# A minibinder against phosphopantetheine adenylyltransferase

The target is phosphopantetheine adenylyltransferase from Bacillota.

Target sequence: MMNAVYAGSFDCYTNGHHDIVKKAAVLFDRLYIVIAVNSEKRRRYPAELMQTAIARTLENDGLTNCTVCIHDGVVADFCIENDIGYTIRGLRNRMDYDYEENIATVNKLIAPNLETVYFRADNNGISSSLIAELSKYRKDFSGLVPPAVNELLLRCESE

Starting binder sequence: SEEEEFLRLMRKGSREENIKFLKRQLKKAKKKAEKDPENSDYKLEMIELMQYFLKKLNEDDEKAYEKAIEDLVPFFKQFYSPEEFEELVKEYQ

Co-folded model of the target and the binder:
């Protein structure tokens, strides 16, 4: 079986992230979407609520081979624990690849059987930071995130 | 080579000494990341890798500890410039 991980902070999950998920889901038997958490870093949006919003998004798009997980730690360790052979990264530009190579090299030291697969990022202007800024000023971000994520973000604004 | 010497030094060092050294490097890396918002996502990923290695050095699993020591040297070489790596080796001594 060809299983892959797509890991990120997903604080929040965007249409840019979801585009990568849709591309990867076609190529792998299973895709694990891993919300990477770090106990030393505060999140804008609770990971468990984001997990629910991502899961709803996957259901709405009929992506039945995708699962959402929360993991405290590095992606290489998650892949070892779950016998996953591939990790997915989005590439926006040439300069990103230099940084990506450093990460992939070390991930390979940790997990010798792990391969990194790159997809071109079509919507590299969408960022979680941009969405957080728009939310802070009560501006419309509904076109930048999946509907279930939009609902979560609006709820967090009212609370 | 400088890598081989660093690995030799870290293998001779106590677990406690190696943990203390990595904590200092982690603190420095966090401080640099706070002062340079450009490339912050990649600096955060480097920091997360350092935290992973620190966790492995603290585990009561000698195989995990030994592997972490072996992987730390190429980790530093991959993320640090030649000048930074040279300074790192000198600081450990």
């Amino acid at each position: 079986m060809m299983n892959a991980v797509y890991a990120g902070s997903f604080d929040c999950y965007t249409n840019g992230h979801h585009d990568i998920v849709k591309k990867a889901a076609v190529l792998f038997d299973r895709l694990y979407i891993v919300i990477a958490v770090n106990s030393e870093k505060r999140r804008r949006y609770p990971a468990e609520l984001m997990q629910t919003a991502i899961a709803r998004t996957l259901e709405n798009d009929g992506l039945t081979n995708c699962t959402v997980c929360i993991h405290d730690g590095v992606v290489a360790d998650f892949c070892i624990e779950n016998d996953i052979g591939y990790t997915i990264r989005g590439l926006r530009n040439r300069m990103d690849y230099d940084y990506e190579e450093n990460i992939a090299t070390v991930n390979k030291l940790i997990a010798p059987n792990l391969e990194t697969v790159y997809f071109r990022a079509d919507n590299n202007g969408i960022s979680s930071s941009l969405i957080a800024e728009l939310s802070k000023y009560r501006k419309d971000f509904s076109g930048l995130v999946p509907p279930a994520v939009n609902e979560l973000l609006l709820r967090c604004e009212s609370e | 080579s400088e890598e081989e010497e660093f690995l030799r030094l870290m293998r001779k060092g106590s677990r406690e000494e190696n943990i203390k050294f990595l904590k200092r490097q982690l603190k420095k890396a966090k401080k640099k990341a706070e002062k340079d918002p450009e490339n912050s996502d990649y600096k955060l990923e480097m920091i997360e890798l350092m935290q992973y290695f620190l966790k492995k050095l603290n585990e009561d699993d000698e195989k995990a500890y030994e592997k972490a020591i072996e992987d730390l040297v190429p980790f530093f070489k991959q993320f640090y410039s030649p000048e930074e790596f040279e300074e790192l080796v000198k600081e450990y001594q």

Every structure and outcome described here is a computed prediction rather than a measurement.

## The contacts of helices 3 and 4

The first variant makes two replacements in binder helix 4, P74E and F79Y. P74 rests on target L109, and F79 lies against target N102, I103 and V106. The pair ranks far worse than the starting design. Both new residues keep those partners, although binder Y42 moves from target D96 and E100 to N102. A hydroxyl may be costly beside the nonpolar I103 and V106, but the contacts do not settle the cause.

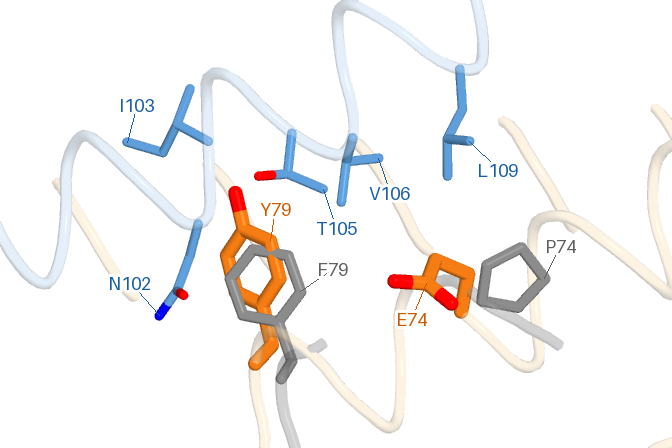
F79Y and P74E beside target N102, I103, V106 and L109, with old side chains gray, new ones orange and target residues blue. Dashes in these pictures mark polar contacts in a single prediction; only those that persist from model to model count as bonds in the text.

Y42H and L44V alter helix 3. Y42 touches target D96, Y99 and I103 and hydrogen-bonds to E100, while L44 only grazes target K41. The calculation disfavors this variant. H42 retains Y99 alone, and V44 remains at the fringe of K41. The smaller ring probably covers too little of the target.

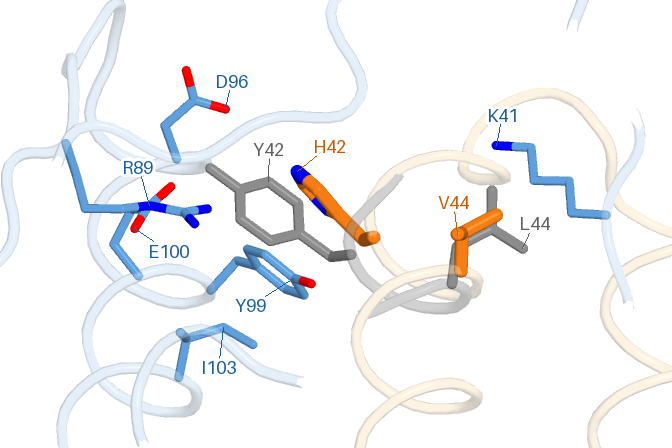
Y42H and L44V with target K41, D96, Y99, E100 and I103.

Q51M replaces a hydrogen-bond partner of target N38 and E40, and F75Y adds a hydroxyl to a ring resting on target V106. The modelled interface deteriorates sharply. M51 finds no lasting partner, Y75 touches target T105 as well as V106, and the binder shifts position. Either the missing hydrogen bonds or the need to accommodate the hydroxyl could be responsible.

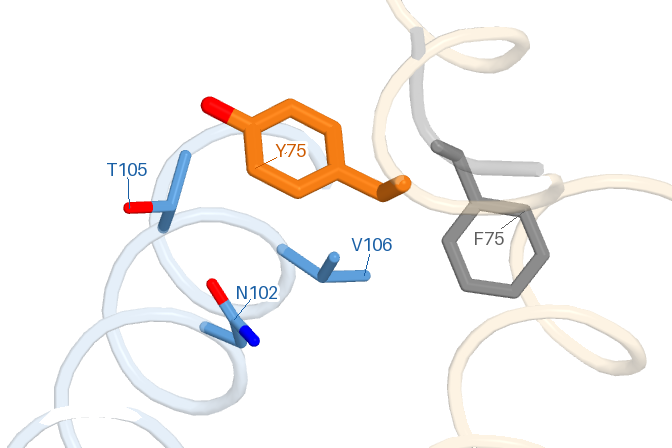
F75Y near target N102, T105 and V106, with the old binder superimposed on the new pose.

In L44I with E45Q, the leucine skirting target K41 changes along with a glutamate that touches target I103 and forms a salt bridge with R89. The result is expected to be a weaker binder than the start. I44 makes fuller contact with K41, while Q45 keeps I103 but loses the salt bridge. That loss may contribute, as may the poorer fit of β-branched isoleucine in a helix.

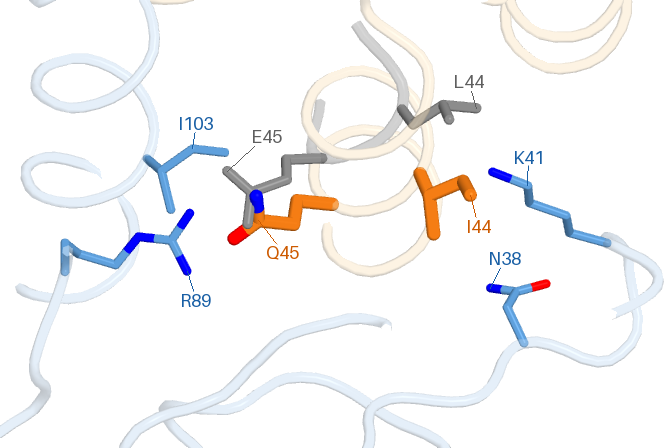
E45Q and L44I among target N38, K41, R89 and I103.

L49F enlarges a helix 3 residue that touches only target V106, and Q78L replaces a helix 4 residue that hydrogen-bonds to target N102 and touches T105 and V106. The modelled interface improves, and this variant becomes the current lead. F49 reaches target V74, I103, V106, N107 and I110, while L78 lies on N102 and T105 and bonds to N102 through its own backbone. The ring plausibly fills a largely nonpolar hollow that leucine leaves open, though L78 may share the credit.

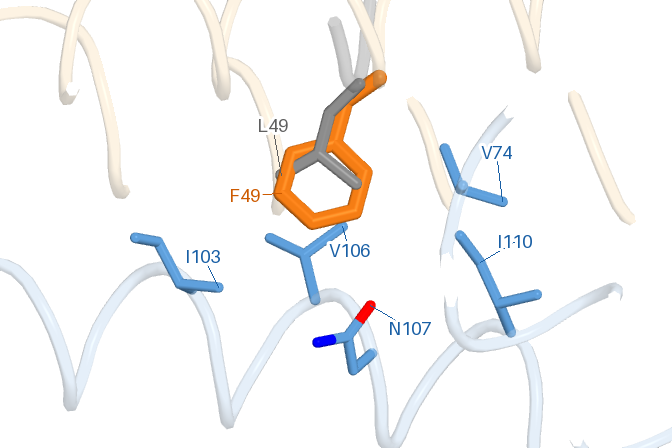
L49F with target V74, I103, V106, N107 and I110.

Starting from this lead, F53S and F75M replace two rings, one on helix 3 against target V106 and I110, the other on helix 4 against V106. The variant is strongly disfavored by the calculation. M75 still reaches V106, but S53 has no stable contact. The likely cost is less hydrophobic cover over the target helix.

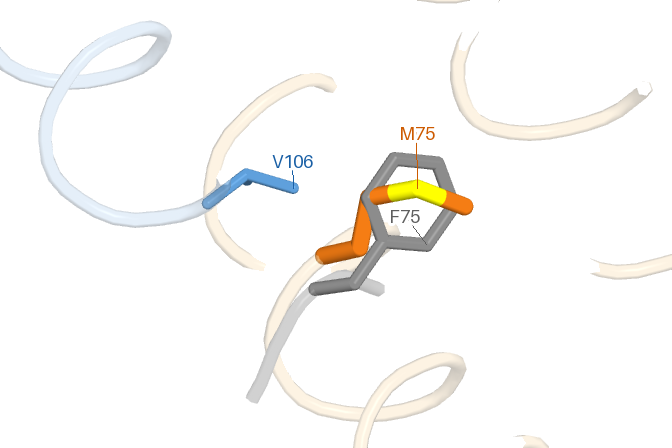
F75M next to target V106.

## The target's N38–K41 loop and N102 region

K30I replaces a helix 2 lysine that forms a salt bridge with target E40, and L44W replaces the leucine that now lies against target K41. This variant ranks better and becomes the current lead, with F49 and L78 retained. I30 touches E40 without the charge pairing, and W44 spreads across target N38, E40 and K41. Polar side chains have carbon stems that a broad indole can cover, which may explain the gain, although neither replacement is tested alone.

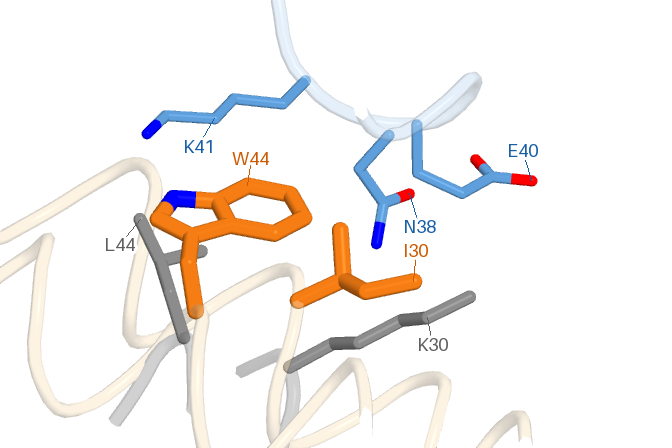
L44W and K30I beside target N38, E40 and K41.

W44S exchanges that indole for a small polar group, and L78N puts an amide in place of the leucine on target N102 and T105. Predicted binding weakens. S44 hydrogen-bonds to target K41 and N78 to the backbone of N102, but the broad loop contact disappears and binder I30 leaves target E40. The new bonds, which must compete with water, apparently do not repay the lost packing.

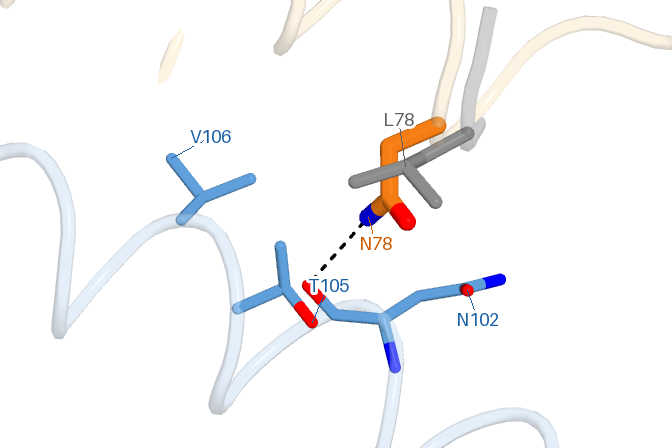
L78N with target N102, T105 and V106.

Next come Y42R and F79M. In the current lead, Y42 touches target Y99 and I103 and hydrogen-bonds to N102, while F79 covers target N102, I103 and V106. The ranking is essentially unchanged, and the lead stays. R42 keeps Y99 and forms a salt bridge with target D96, while M79 keeps the ring's partners and adds Y99. Both may be adequate substitutes, or a gain at one site may offset a loss at the other.

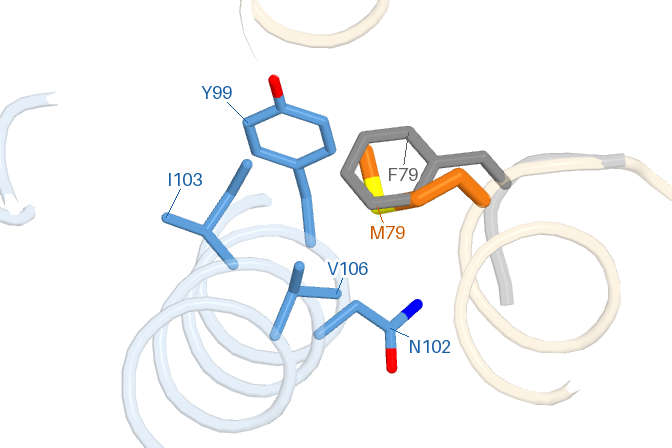
F79M among target Y99, N102, I103 and V106.

## The surface around target V106 and L109

F49I changes the ring spanning target V74, I103, V106, N107 and I110, while Y52F removes the hydroxyl from a helix 3 residue on target V74, D77 and I110. The pair ranks worse than the current lead. F52 preserves its partners, whereas I49 reaches only V106. This points to lost reach at position 49 as the likelier cause.

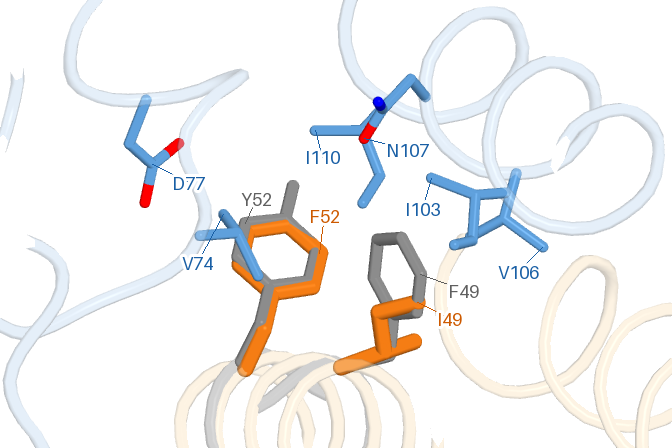
F49I and Y52F with target V74, D77, I103, V106, N107 and I110.

D71H and P74H place histidines on helix 4, where D71 leans on target L109 and P74 now only brushes it. The calculation shows no clear preference, so neither is kept. H71 still touches L109, H74 hardly meets the target, and binder K67 loses its hydrogen bond to the L109 backbone. This edge of the interface seems fairly tolerant.

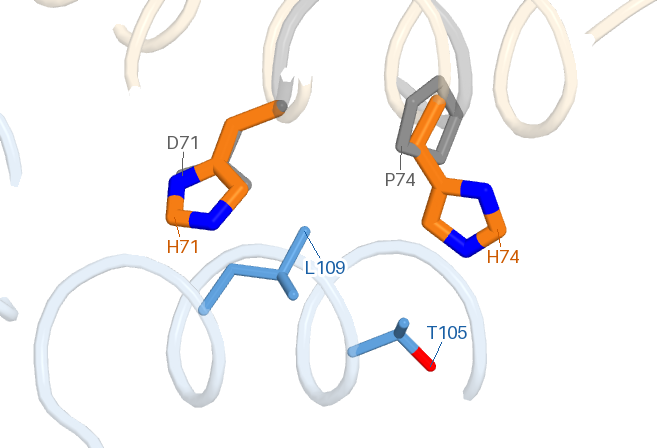
D71H and P74H near target T105 and L109.

F53I replaces a ring on target V106, and P74N again changes the proline near target L109. The modelled interface deteriorates. I53 makes no lasting contact, N74 remains marginal, and binder F49 loses target N107. Like serine before it, isoleucine at position 53 is probably too short to reach the target.

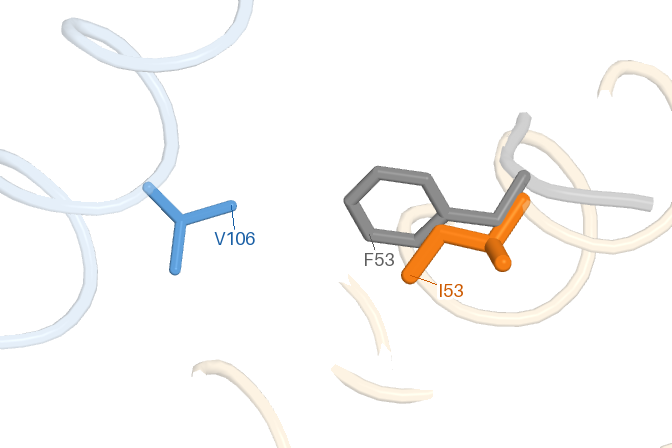
F53I beside target V106.

Y42F removes the hydroxyl from the tyrosine bonded to target N102, and Y52L replaces the ring on target V74, D77 and I110. A weaker binder is expected. F42 touches target D96, Y99, E100 and I103 without a hydrogen bond, and L52 no longer reaches D77. Position 42 may need a polar link, as tyrosine and arginine provide, or position 52 may need its ring.

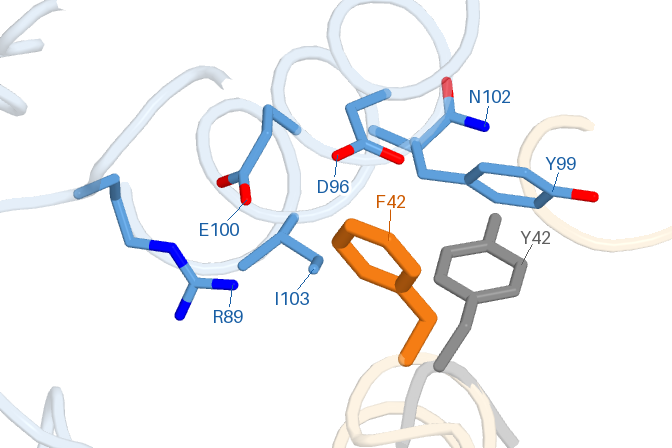
Y42F with target D96, Y99, E100, N102 and I103.

## The loop-facing side of helix 3

W44N replaces the indole over target N38, E40 and K41, together with F75M at the ring on target V106. The calculation disfavors the combination. M75 holds on to V106, but N44 scarcely reaches K41, and binder I30 again parts from E40. Uncovering the loop is a plausible cause, although F75M has now appeared in two disfavored variants and may carry its own cost.

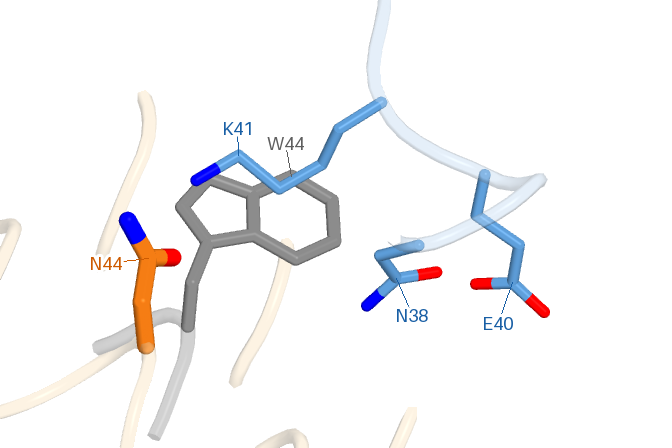
W44N near target N38, E40 and K41.

W44E puts a charge in place of the same indole, while Q51S shortens a hydrogen-bond partner of target N38. This variant ranks below the current lead. E44 forms a salt bridge with target K41 and a hydrogen bond with S9, and S51 keeps the bond to N38. Even a complementary charge seems a poor exchange for the broad face of tryptophan.

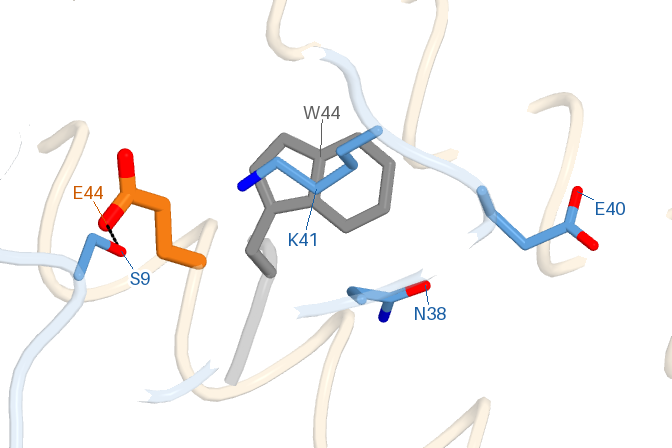
W44E with target S9, N38, E40 and K41.

## The center and rim of the interface

E45H replaces the salt-bridge partner of target R89, and F49Y adds a hydroxyl to the ring between target V74 and the I103–I110 stretch. The modelled interface is about as good as before, and the lead stands. H45 touches I103 without the salt bridge. Y49 keeps target V74, V106 and I110 and hydrogen-bonds to N107 and the I103 backbone. Either the salt bridge matters little here or these new bonds make up for it.

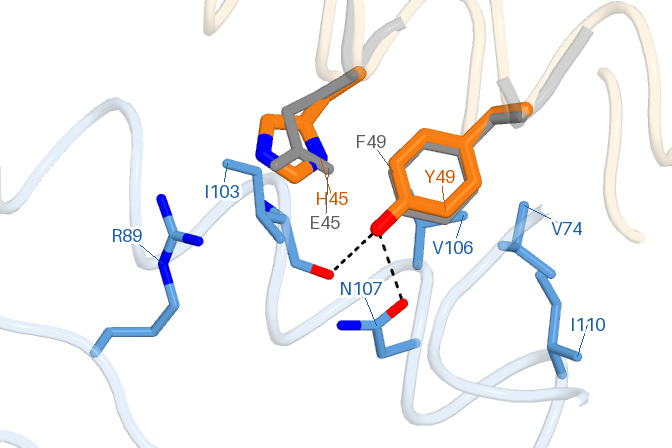
F49Y and E45H among target V74, R89, I103, V106, N107 and I110.

F49N and L78A shrink that central ring and the leucine on target N102 and T105. Binding is predicted to be weaker. N49 touches only target V106, and A78 keeps N102 but loses T105. As with leucine and isoleucine, the smaller residue at 49 probably leaves the hollow underfilled, and alanine may add to the loss.

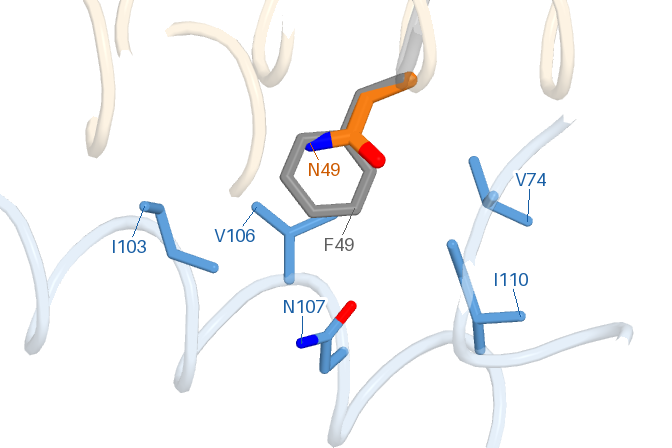
F49N with target V74, I103, V106, N107 and I110.

K55E reverses the charge of a helix 3 residue with no regular target partner, and D71N neutralizes the aspartate on target L109. The variant ranks about level with the current lead and is not adopted. E55 stays out of contact and N71 keeps L109, while binder K67 loses its bond there and binder E48 gains bonds to target N38 and G73. Charge at the two replaced positions appears to matter little.

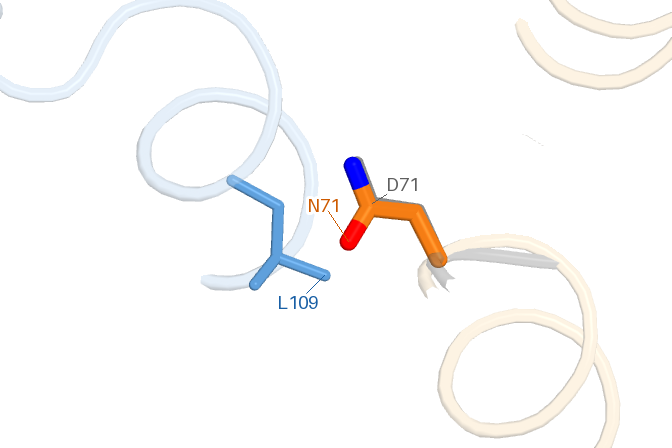
D71N beside target L109.

## The interface as a whole

The best design overall carries K30I, L44W, L49F and Q78L, and it ranks far better than the start.

Final binder sequence: SEEEEFLRLMRKGSREENIKFLKRQLKKAIKKAEKDPENSDYKWEMIEFMQYFLKKLNEDDEKAYEKAIEDLVPFFKLFYSPEEFEELVKEYQ

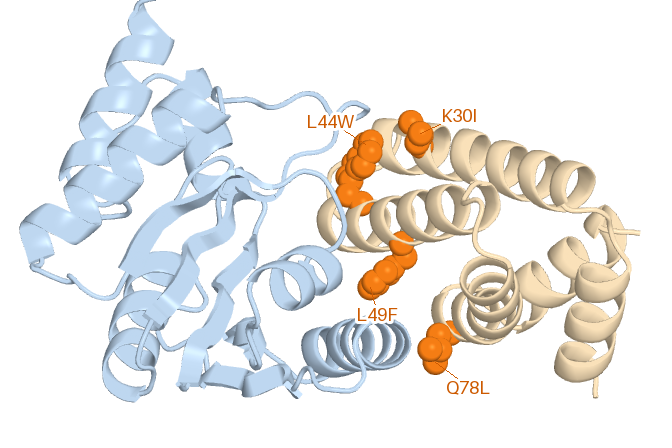
The final complex, with the target pale blue, the binder pale orange and the side chains that differ from the start as orange spheres.

The predictions favor broad hydrophobic cover of target V74, I103, V106 and I110. An aromatic ring at binder position 49 anchors this patch, supported by Y52, F53, F75 and F79, with L78 alongside. On the target's N38–K41 loop they favor tryptophan at binder position 44, accompanied by I30 and a hydrogen-bonding residue at 51. Position 42 seems best served by a large side chain that can also make a polar link, while 55 and 71 appear permissive.

The calculation argues against smaller side chains at 44, 49 and 53, even where they add hydrogen bonds or a salt bridge. Tyrosine is tolerated at 49, where it finds polar partners, but appears at 75 and 79 only in strongly disfavored variants. Because all replacements come in pairs, these preferences for individual positions remain inferences, best supported at 44 and 49.